The target is a protein from the bacterium Bradyrhizobium, a member of the nuclear transport factor 2 family. The sequence used here may be just one domain of it.

Target sequence: MVGVNDIVVRYLAAWNEQDAKRRRDLIAATWTEDGTYVDRVRDGRGHDAIDGMIAKAQGQFPGYRLNLASGIEAHHDYVRFSWVAGATADAPLYIKGTDFAVIADDGRIKSVVGFVDAAPAPAAR

The starting design is a helical minibinder of 65 residues: MNLTEDEFFELMEIFPDLVYDARKGSKKMLGLPDEILRLALEFGREYMGEKNYREVKEYVERFRR

In silico complex, binder last:
Amino acid sequence: MVGVNDIVVRYLAAWNEQDAKRRRDLIAATWTEDGTYVDRVRDGRGHDAIDGMIAKAQGQFPGYRLNLASGIEAHHDYVRFSWVAGATADAPLYIKGTDFAVIADDGRIKSVVGFVDAAPAPAAR
Amino acid sequence: MNLTEDEFFELMEIFPDLVYDARKGSKKMLGLPDEILRLALEFGREYMGEKNYREVKEYVERFRR
């Protein structure tokens, strides 16, 4: 699917962007005006709510960044991809997840449903 | 610490909320039972890194004196 890689990269960039102005620009380029995000603990509908949700998540996980973990799989209007969120070497937890997105006719995201994958093994010492 | 999968995910929700509250100066999460706060601090120390752990620890100690 042409363009799917670009939208997923932009989606992850929105989660990683700490500058509020640039983050809002990324969100507007990534979600439709009434687009949604929902996972186990957070949700948002529309650009304002999605921005607030991401900003709060950044405060909950300072220093973490999301990176694409596996290839992007897509068919029809549906996209699935996995990501890893982690911090510096002194924070051993890496959080892994899988997101499912529905793409609107204009190429932006209509909705995302996210799942945190099974808990990683704790650091053994 | 030994955690079931459910316990791990519960603490994965609690400790980041404590980080957020510490950074905002909110006292909302300080209403948790002492045992839950102790477990969350242990979780943060083992999984969320020294910087986040110490920030939450100092916050809890400041407002629970």

The target's site combines a stretch of helix (K56, G59, Q60), strand residues (I95, V116, A118) and loops carrying R40, V41, F61, P62 and L93. The binder meets it with its first and third helices. All structures here are models, so read every effect on binding as a prediction. Each mutant is compared with the working design, the best one so far. Mutations are always in the binder.

Q: The binder's F8, on the first helix, rests against target L93 and A119. Is F8W predicted to enhance binding?

A: No, predicted binding is about the same. W8 lies against target V116, A119 and P120 and leaves L93. The larger ring seems to trade one greasy surface for another, so F8 stays.

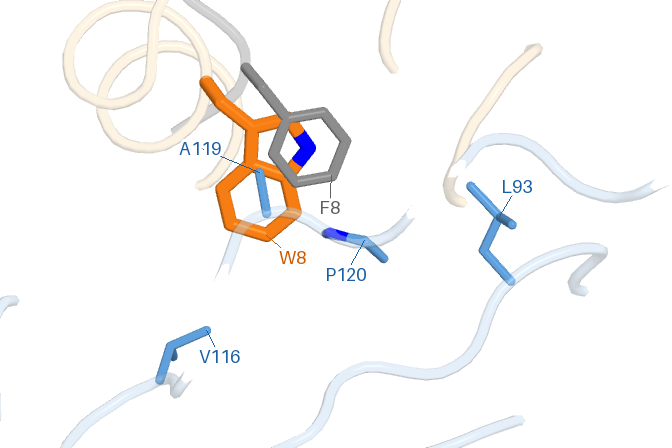
F8W, with the old side chain in gray, the new one in orange, and target L93, V116, A119 and P120 in blue. Each close-up shows one of several predicted models, with close polar atoms joined by dashes; a bond that most other predictions lack is treated as absent in the text.

Q: The binder's E5, early in the first helix, has no lasting contact with the target. True or false: the E5K mutant is predicted to bind less tightly than the working design.

A: True, it is predicted to bind less tightly. K5 finds no partner either, and the binder's F8 loses touch with target L93. The effect may be indirect, since the contacts at position 5 don't explain it.

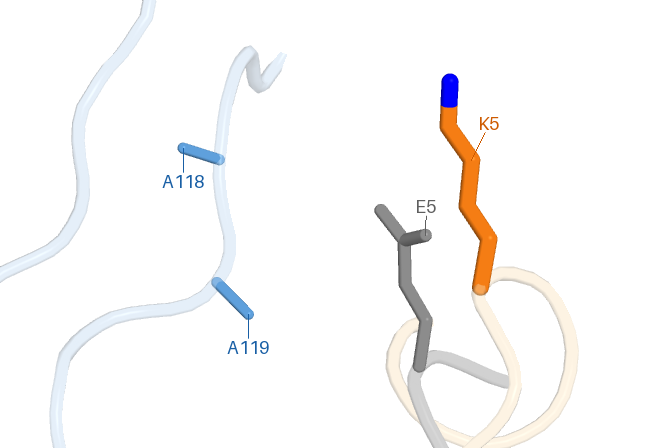
E5K, shown with target A118 and A119.

Q: In the binder's first helix, P16 sits against target Q60 and F61, while A22 has no regular partner. Does combining P16M and A22I hurt predicted binding?

A: Yes, badly. The mutant cannot be placed on the target with confidence. Both side chains grow, so crowding is plausible, but neither mutation can be blamed alone.

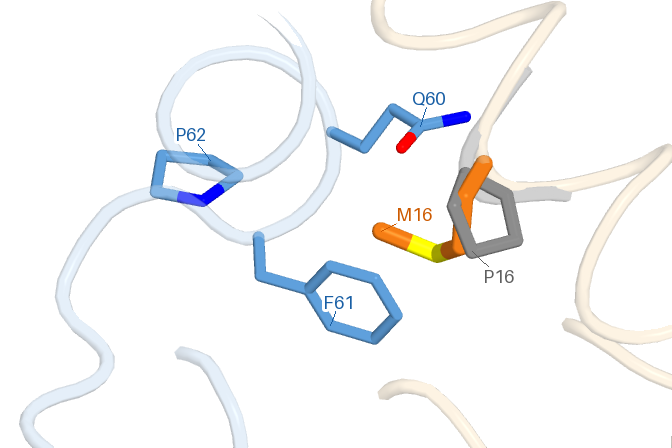
P16M, shown with target Q60, F61 and P62.

Q: The binder's E13 forms a salt bridge with target R40 and touches V41, and its V19 leans on target P62. Do E13M and V19I together weaken or strengthen the predicted association?

A: They weaken it severely, leaving no reliable modelled arrangement. Losing the salt bridge or adding bulk beside P62 could be responsible, and this pair cannot separate the possibilities.

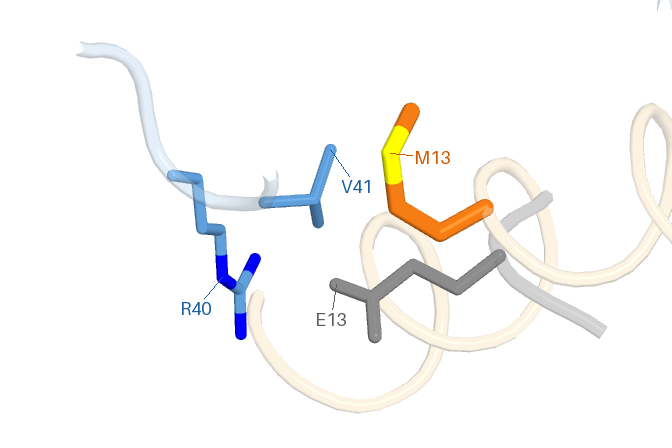
E13M, shown with target R40 and V41.

Q: Back to the binder's E5, which has no stable hold on the target. Is E5F predicted to enhance binding?

A: No, it greatly reduces predicted binding, and the binder's placement becomes uncertain. Lysine and phenylalanine both remove a negative charge near the start of a helix, where such charges tend to be stabilizing. That might matter here, though the contacts offer no explanation.

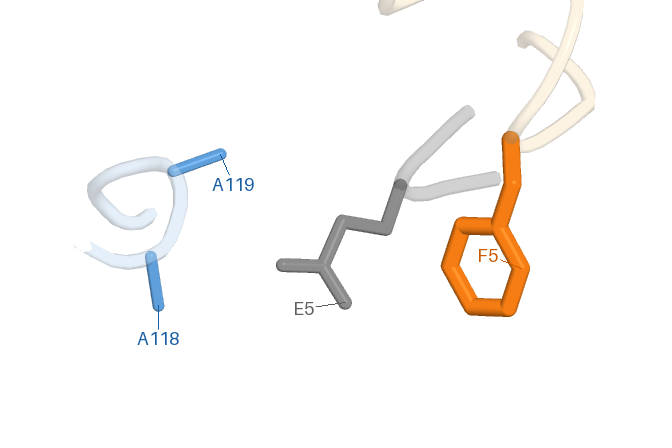
E5F laid onto the earlier design's pose, with target A118 and A119.

Q: The binder's P16 presses against target Q60 and F61. True or false: the P16G mutant is predicted to bind less tightly than the working design.

A: False; it is predicted to bind more tightly and becomes the working design. G16 only grazes target G59, Q60 and F61, but other binder residues gain. D6 forms a salt bridge with target R40, while E13 forms one with R42 and hydrogen bonds to Q60. Removing a rigid ring from the middle of the helix may let it settle more comfortably against the site.

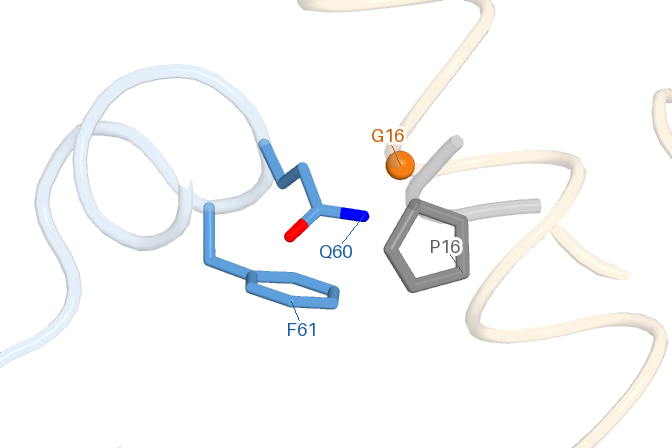
P16G, shown with target Q60 and F61.

Q: The binder's M12 now nestles among target F61, L93 and I95. Does M12F hurt predicted binding?

A: No, it is essentially unchanged. F12 reaches the same residues, suggesting that this hydrophobic patch accepts a ring about as readily as a flexible chain. M12 stays.

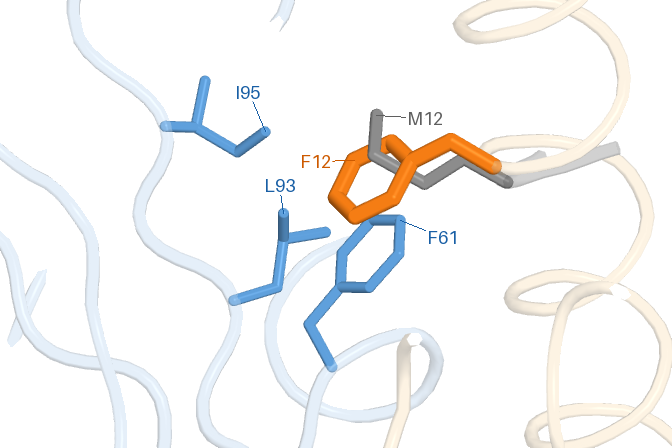
M12F, shown with target F61, L93 and I95.

Q: The binder's E13 now touches target V41, pairs with R42 and hydrogen bonds to Q60. Does E13M alone weaken or strengthen the predicted association?

A: It strengthens it, and the mutation joins the working design. M13 gives up the polar bonds and lies against target V41 and F61. The binder's F8 picks up target A118 and its F9 picks up V41 and D117, although its D17 loses a salt bridge with target K56.

Covering nonpolar surface seems to be worth more here than pairing charges. The earlier setback with E13M may therefore have come from V19I, or from the proline then at position 16.

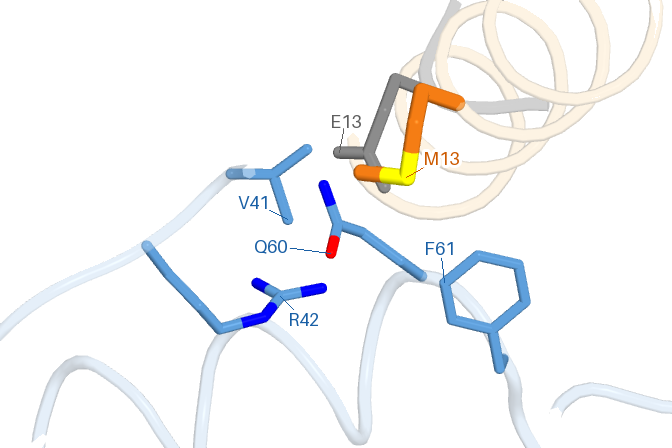
E13M, shown with target V41, R42, Q60 and F61.

Q: The binder's F9, on the first helix, contacts target R40, V41, V116 and D117. Is F9W predicted to enhance binding?

A: No, it reduces predicted binding. W9 keeps R40 and V116 but exchanges V41 and D117 for I95 and P120. The binder's M48 gains target Y64, yet its F8 and M12 lose A118 and its Y47 loses P120. The bigger ring probably nudges its neighbours out of place.

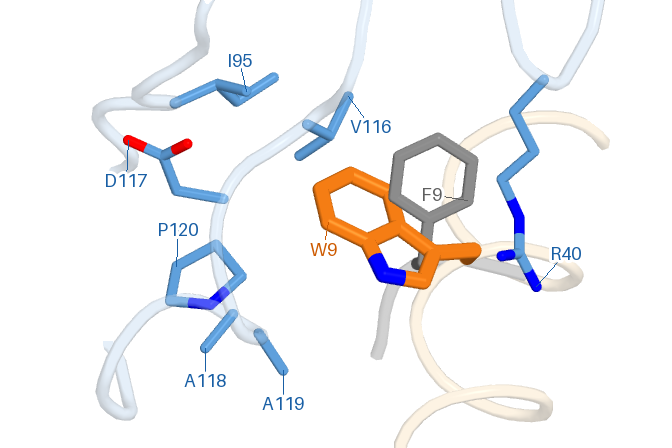
F9W, shown with target R40, I95, V116, D117, A118, A119 and P120.

Q: On the binder's third helix, F43 only brushes target L93. True or false: the F43E mutant is predicted to bind less tightly than the working design.

A: True, and the predicted loss is large. E43 makes a salt bridge with target R125, but the binder's F8 comes away from L93, A118 and A119, gaining only P122. F43 may support the hydrophobic packing around it, a job a charged side chain would do poorly.

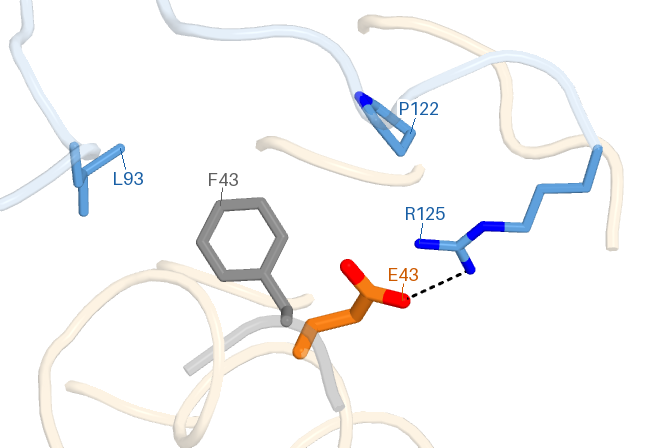
F43E, shown with target L93, P122 and R125.

Q: The binder's M12 touches target F61, L93, I95 and A118, and its Y20 lies along target K56, G59 and Q60. Does combining M12E and Y20T hurt predicted binding?

A: Yes, severely, and no dependable model of the complex emerges. One mutation puts a charge into a greasy patch, and the other strips a broad ring from the target's helix. Either could be costly.

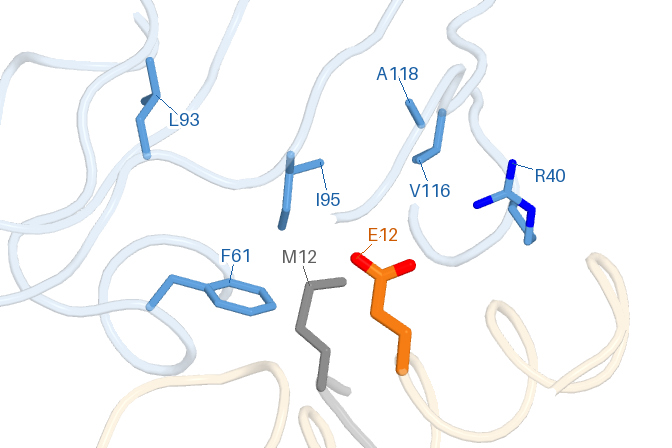
M12E, shown with target R40, F61, L93, I95, V116 and A118.

Q: The binder's M13 spans target V41 and F61, and its V19 rests on target P62. Do M13L and V19A together weaken or strengthen the predicted association?

A: They weaken it. L13 keeps V41 but misses F61, and A19 leaves P62 and just skims G59 and Q60. The binder's M48 does gain target Y64. Both replacements are shorter, so lost reach is a likely cause, though their shares are unknown.

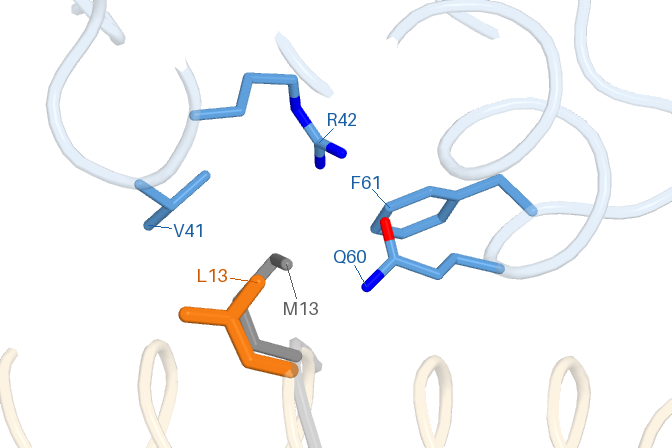
M13L, shown with target V41, R42, Q60 and F61.

Q: The binder's E50, on the fourth helix, has only a glancing contact with target D90. Is E50D predicted to enhance binding?

A: No, predicted binding is about the same. D50 keeps the charge and the same faint contact, so the target probably sees little difference. E50 stays.

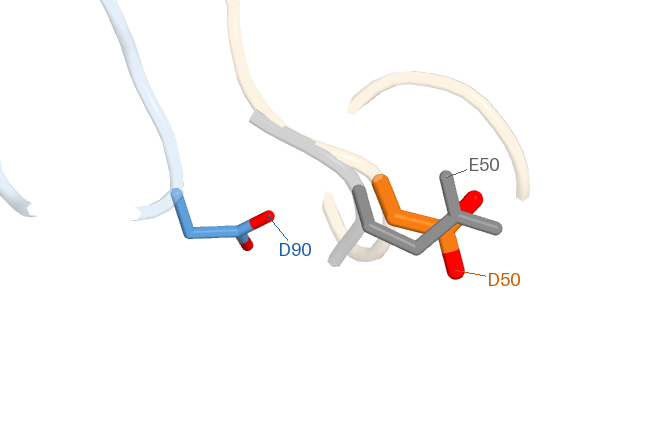
E50D, shown with target D90.

Q: Return to the binder's F43 and its light touch on target L93. True or false: the F43R mutant is predicted to bind less tightly than the working design.

A: True, it is predicted to bind much less tightly. R43 holds no consistent contact, the binder's F8 and M12 lose target A118, and its F9 loses D117. With both charges faring badly, the likely problem is losing the nonpolar ring, which may brace the first helix.

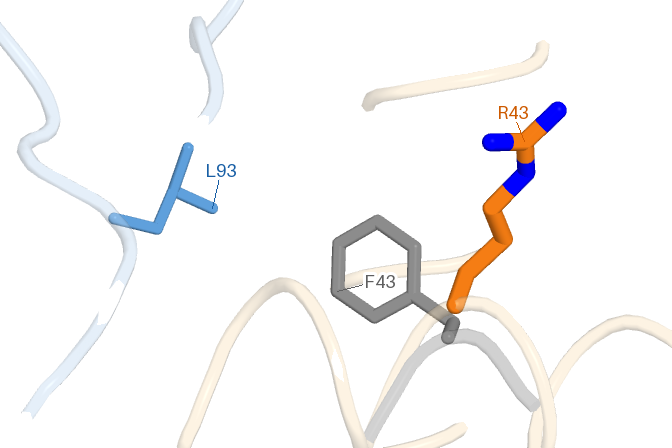
F43R, shown with target L93.

Q: The binder's F9 sits against target R40, V41, V116 and D117, while K51, on its fourth helix, has no persistent partner. Does combining F9W and K51D hurt predicted binding?

A: Yes, it hurts. W9 retains only R40 and V116, and D51 finds no partner. As with F9W alone, the binder's M48 gains target Y64 while contacts with A118 and P120 are lost. The tryptophan is the likely cause, and K51D does not rescue it.

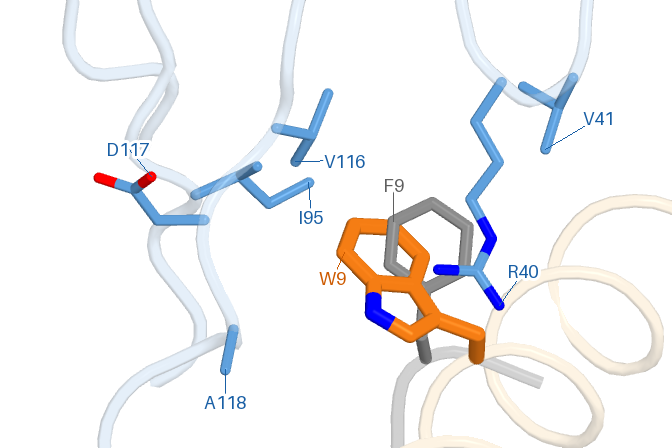
F9W, shown with target R40, V41, I95, V116, D117 and A118.

Q: The binder's D6 makes a salt bridge with target R40, and its F8 touches target L93, A118, A119 and P120. Do D6E and F8V together weaken or strengthen the predicted association?

A: They strengthen it, and both enter the working design. E6 keeps the bridge to R40, V8 touches just A118 and P120, and the binder's M48 gains target Y64. A longer acid may reach the arginine more easily, or a smaller residue at position 8 may ease the fit. The credit belongs to the pair.

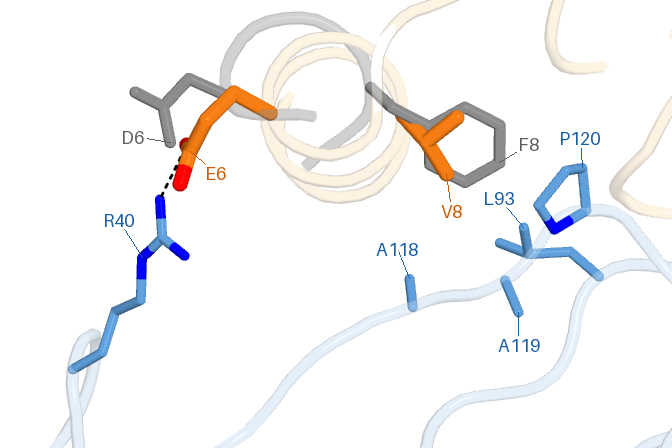
F8V and D6E, shown with target R40, L93, A118, A119 and P120.

Q: The binder's E46, on the third helix, makes only marginal contact with target P92. Is E46R predicted to enhance binding?

A: No, predicted binding is roughly unaltered. R46 is just as loosely associated with P92, and contacts elsewhere, mostly around target D117 to P122, are reshuffled with no net benefit. This position seems too peripheral for its charge to matter, and E46 stays.

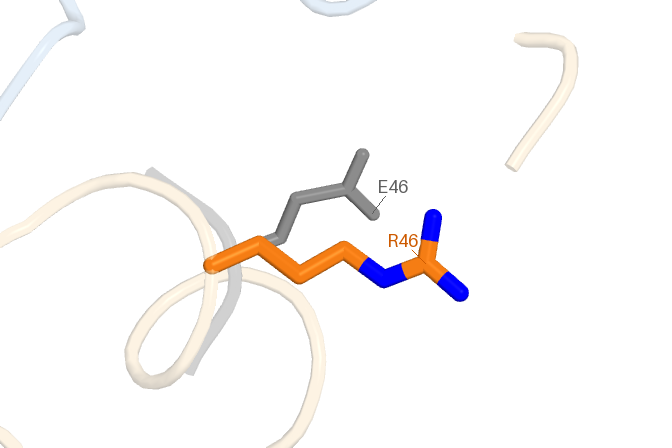
E46R, with no target residue close enough to be drawn.

Q: The binder's M48, on the third helix, reaches target F61, Y64 and L93. True or false: the M48V mutant is predicted to bind less tightly than the working design.

A: True, it is predicted to bind far less tightly. V48 keeps only L93. The binder's Y47 gains target A121 and P122, but its F9, M12 and F43 lose D117, A118 and L93, respectively. Valine is probably too short to reach the aromatic rings, and its branched shape suits a helix less well.

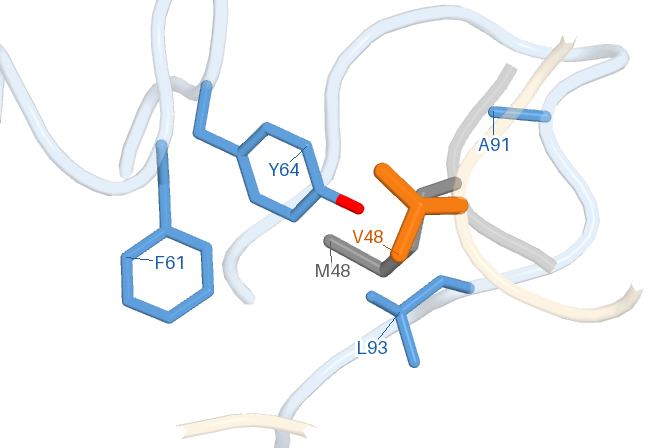
M48V, shown with target F61, Y64, A91 and L93.

The best design overall carries D6E, F8V, E13M and P16G. It is predicted to bind far better than the starting design, with a confidently modelled interface.

Final sequence: MNLTEEEVFELMMIFGDLVYDARKGSKKMLGLPDEILRLALEFGREYMGEKNYREVKEYVERFRR

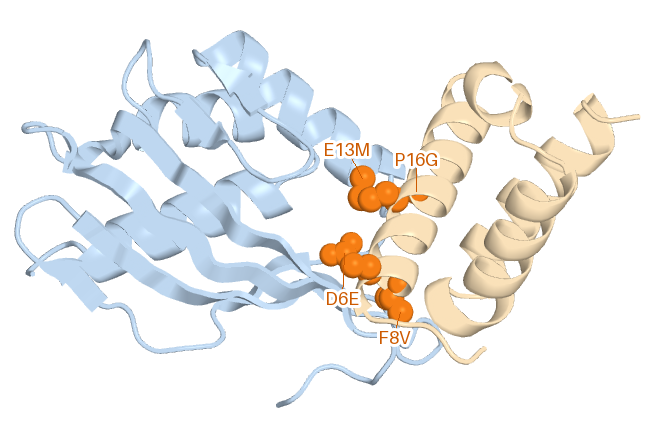
The final complex, with the target in pale blue, the binder in pale orange and the side chains that differ from the start as orange spheres.

For this target, the predictions favor a hydrophobic face with well-matched side chains. The binder's F9 covers target R40, V41, V116 and D117, while methionine or phenylalanine at position 12 suits the patch around F61, L93 and I95. Long, flexible methionines fit at position 13, against V41 and F61, and at 48, against F61, Y64 and L93. The binder's F43 belongs beside L93, and glycine is preferred to proline at 16.

Around that core, the models keep an acid at binder position 6 for target R40, along with a hydrogen bond from binder D17 to target Q60. The binder's V19 and R23 lean on P62, its Y20 covers the target's helix, and its Y47 makes a backbone hydrogen bond with L93. None of these was tested alone. Position 8 accepts nonpolar residues of varied size, and positions 46 and 50 tolerate the swaps tried.

The predictions argue against tryptophan at 9, a charge at 43, valine at 48, and lysine or phenylalanine in place of E5, even though that glutamate ends up near the like-charged target D117. Above all, they favor keeping the nonpolar packing intact over trading it for a salt bridge.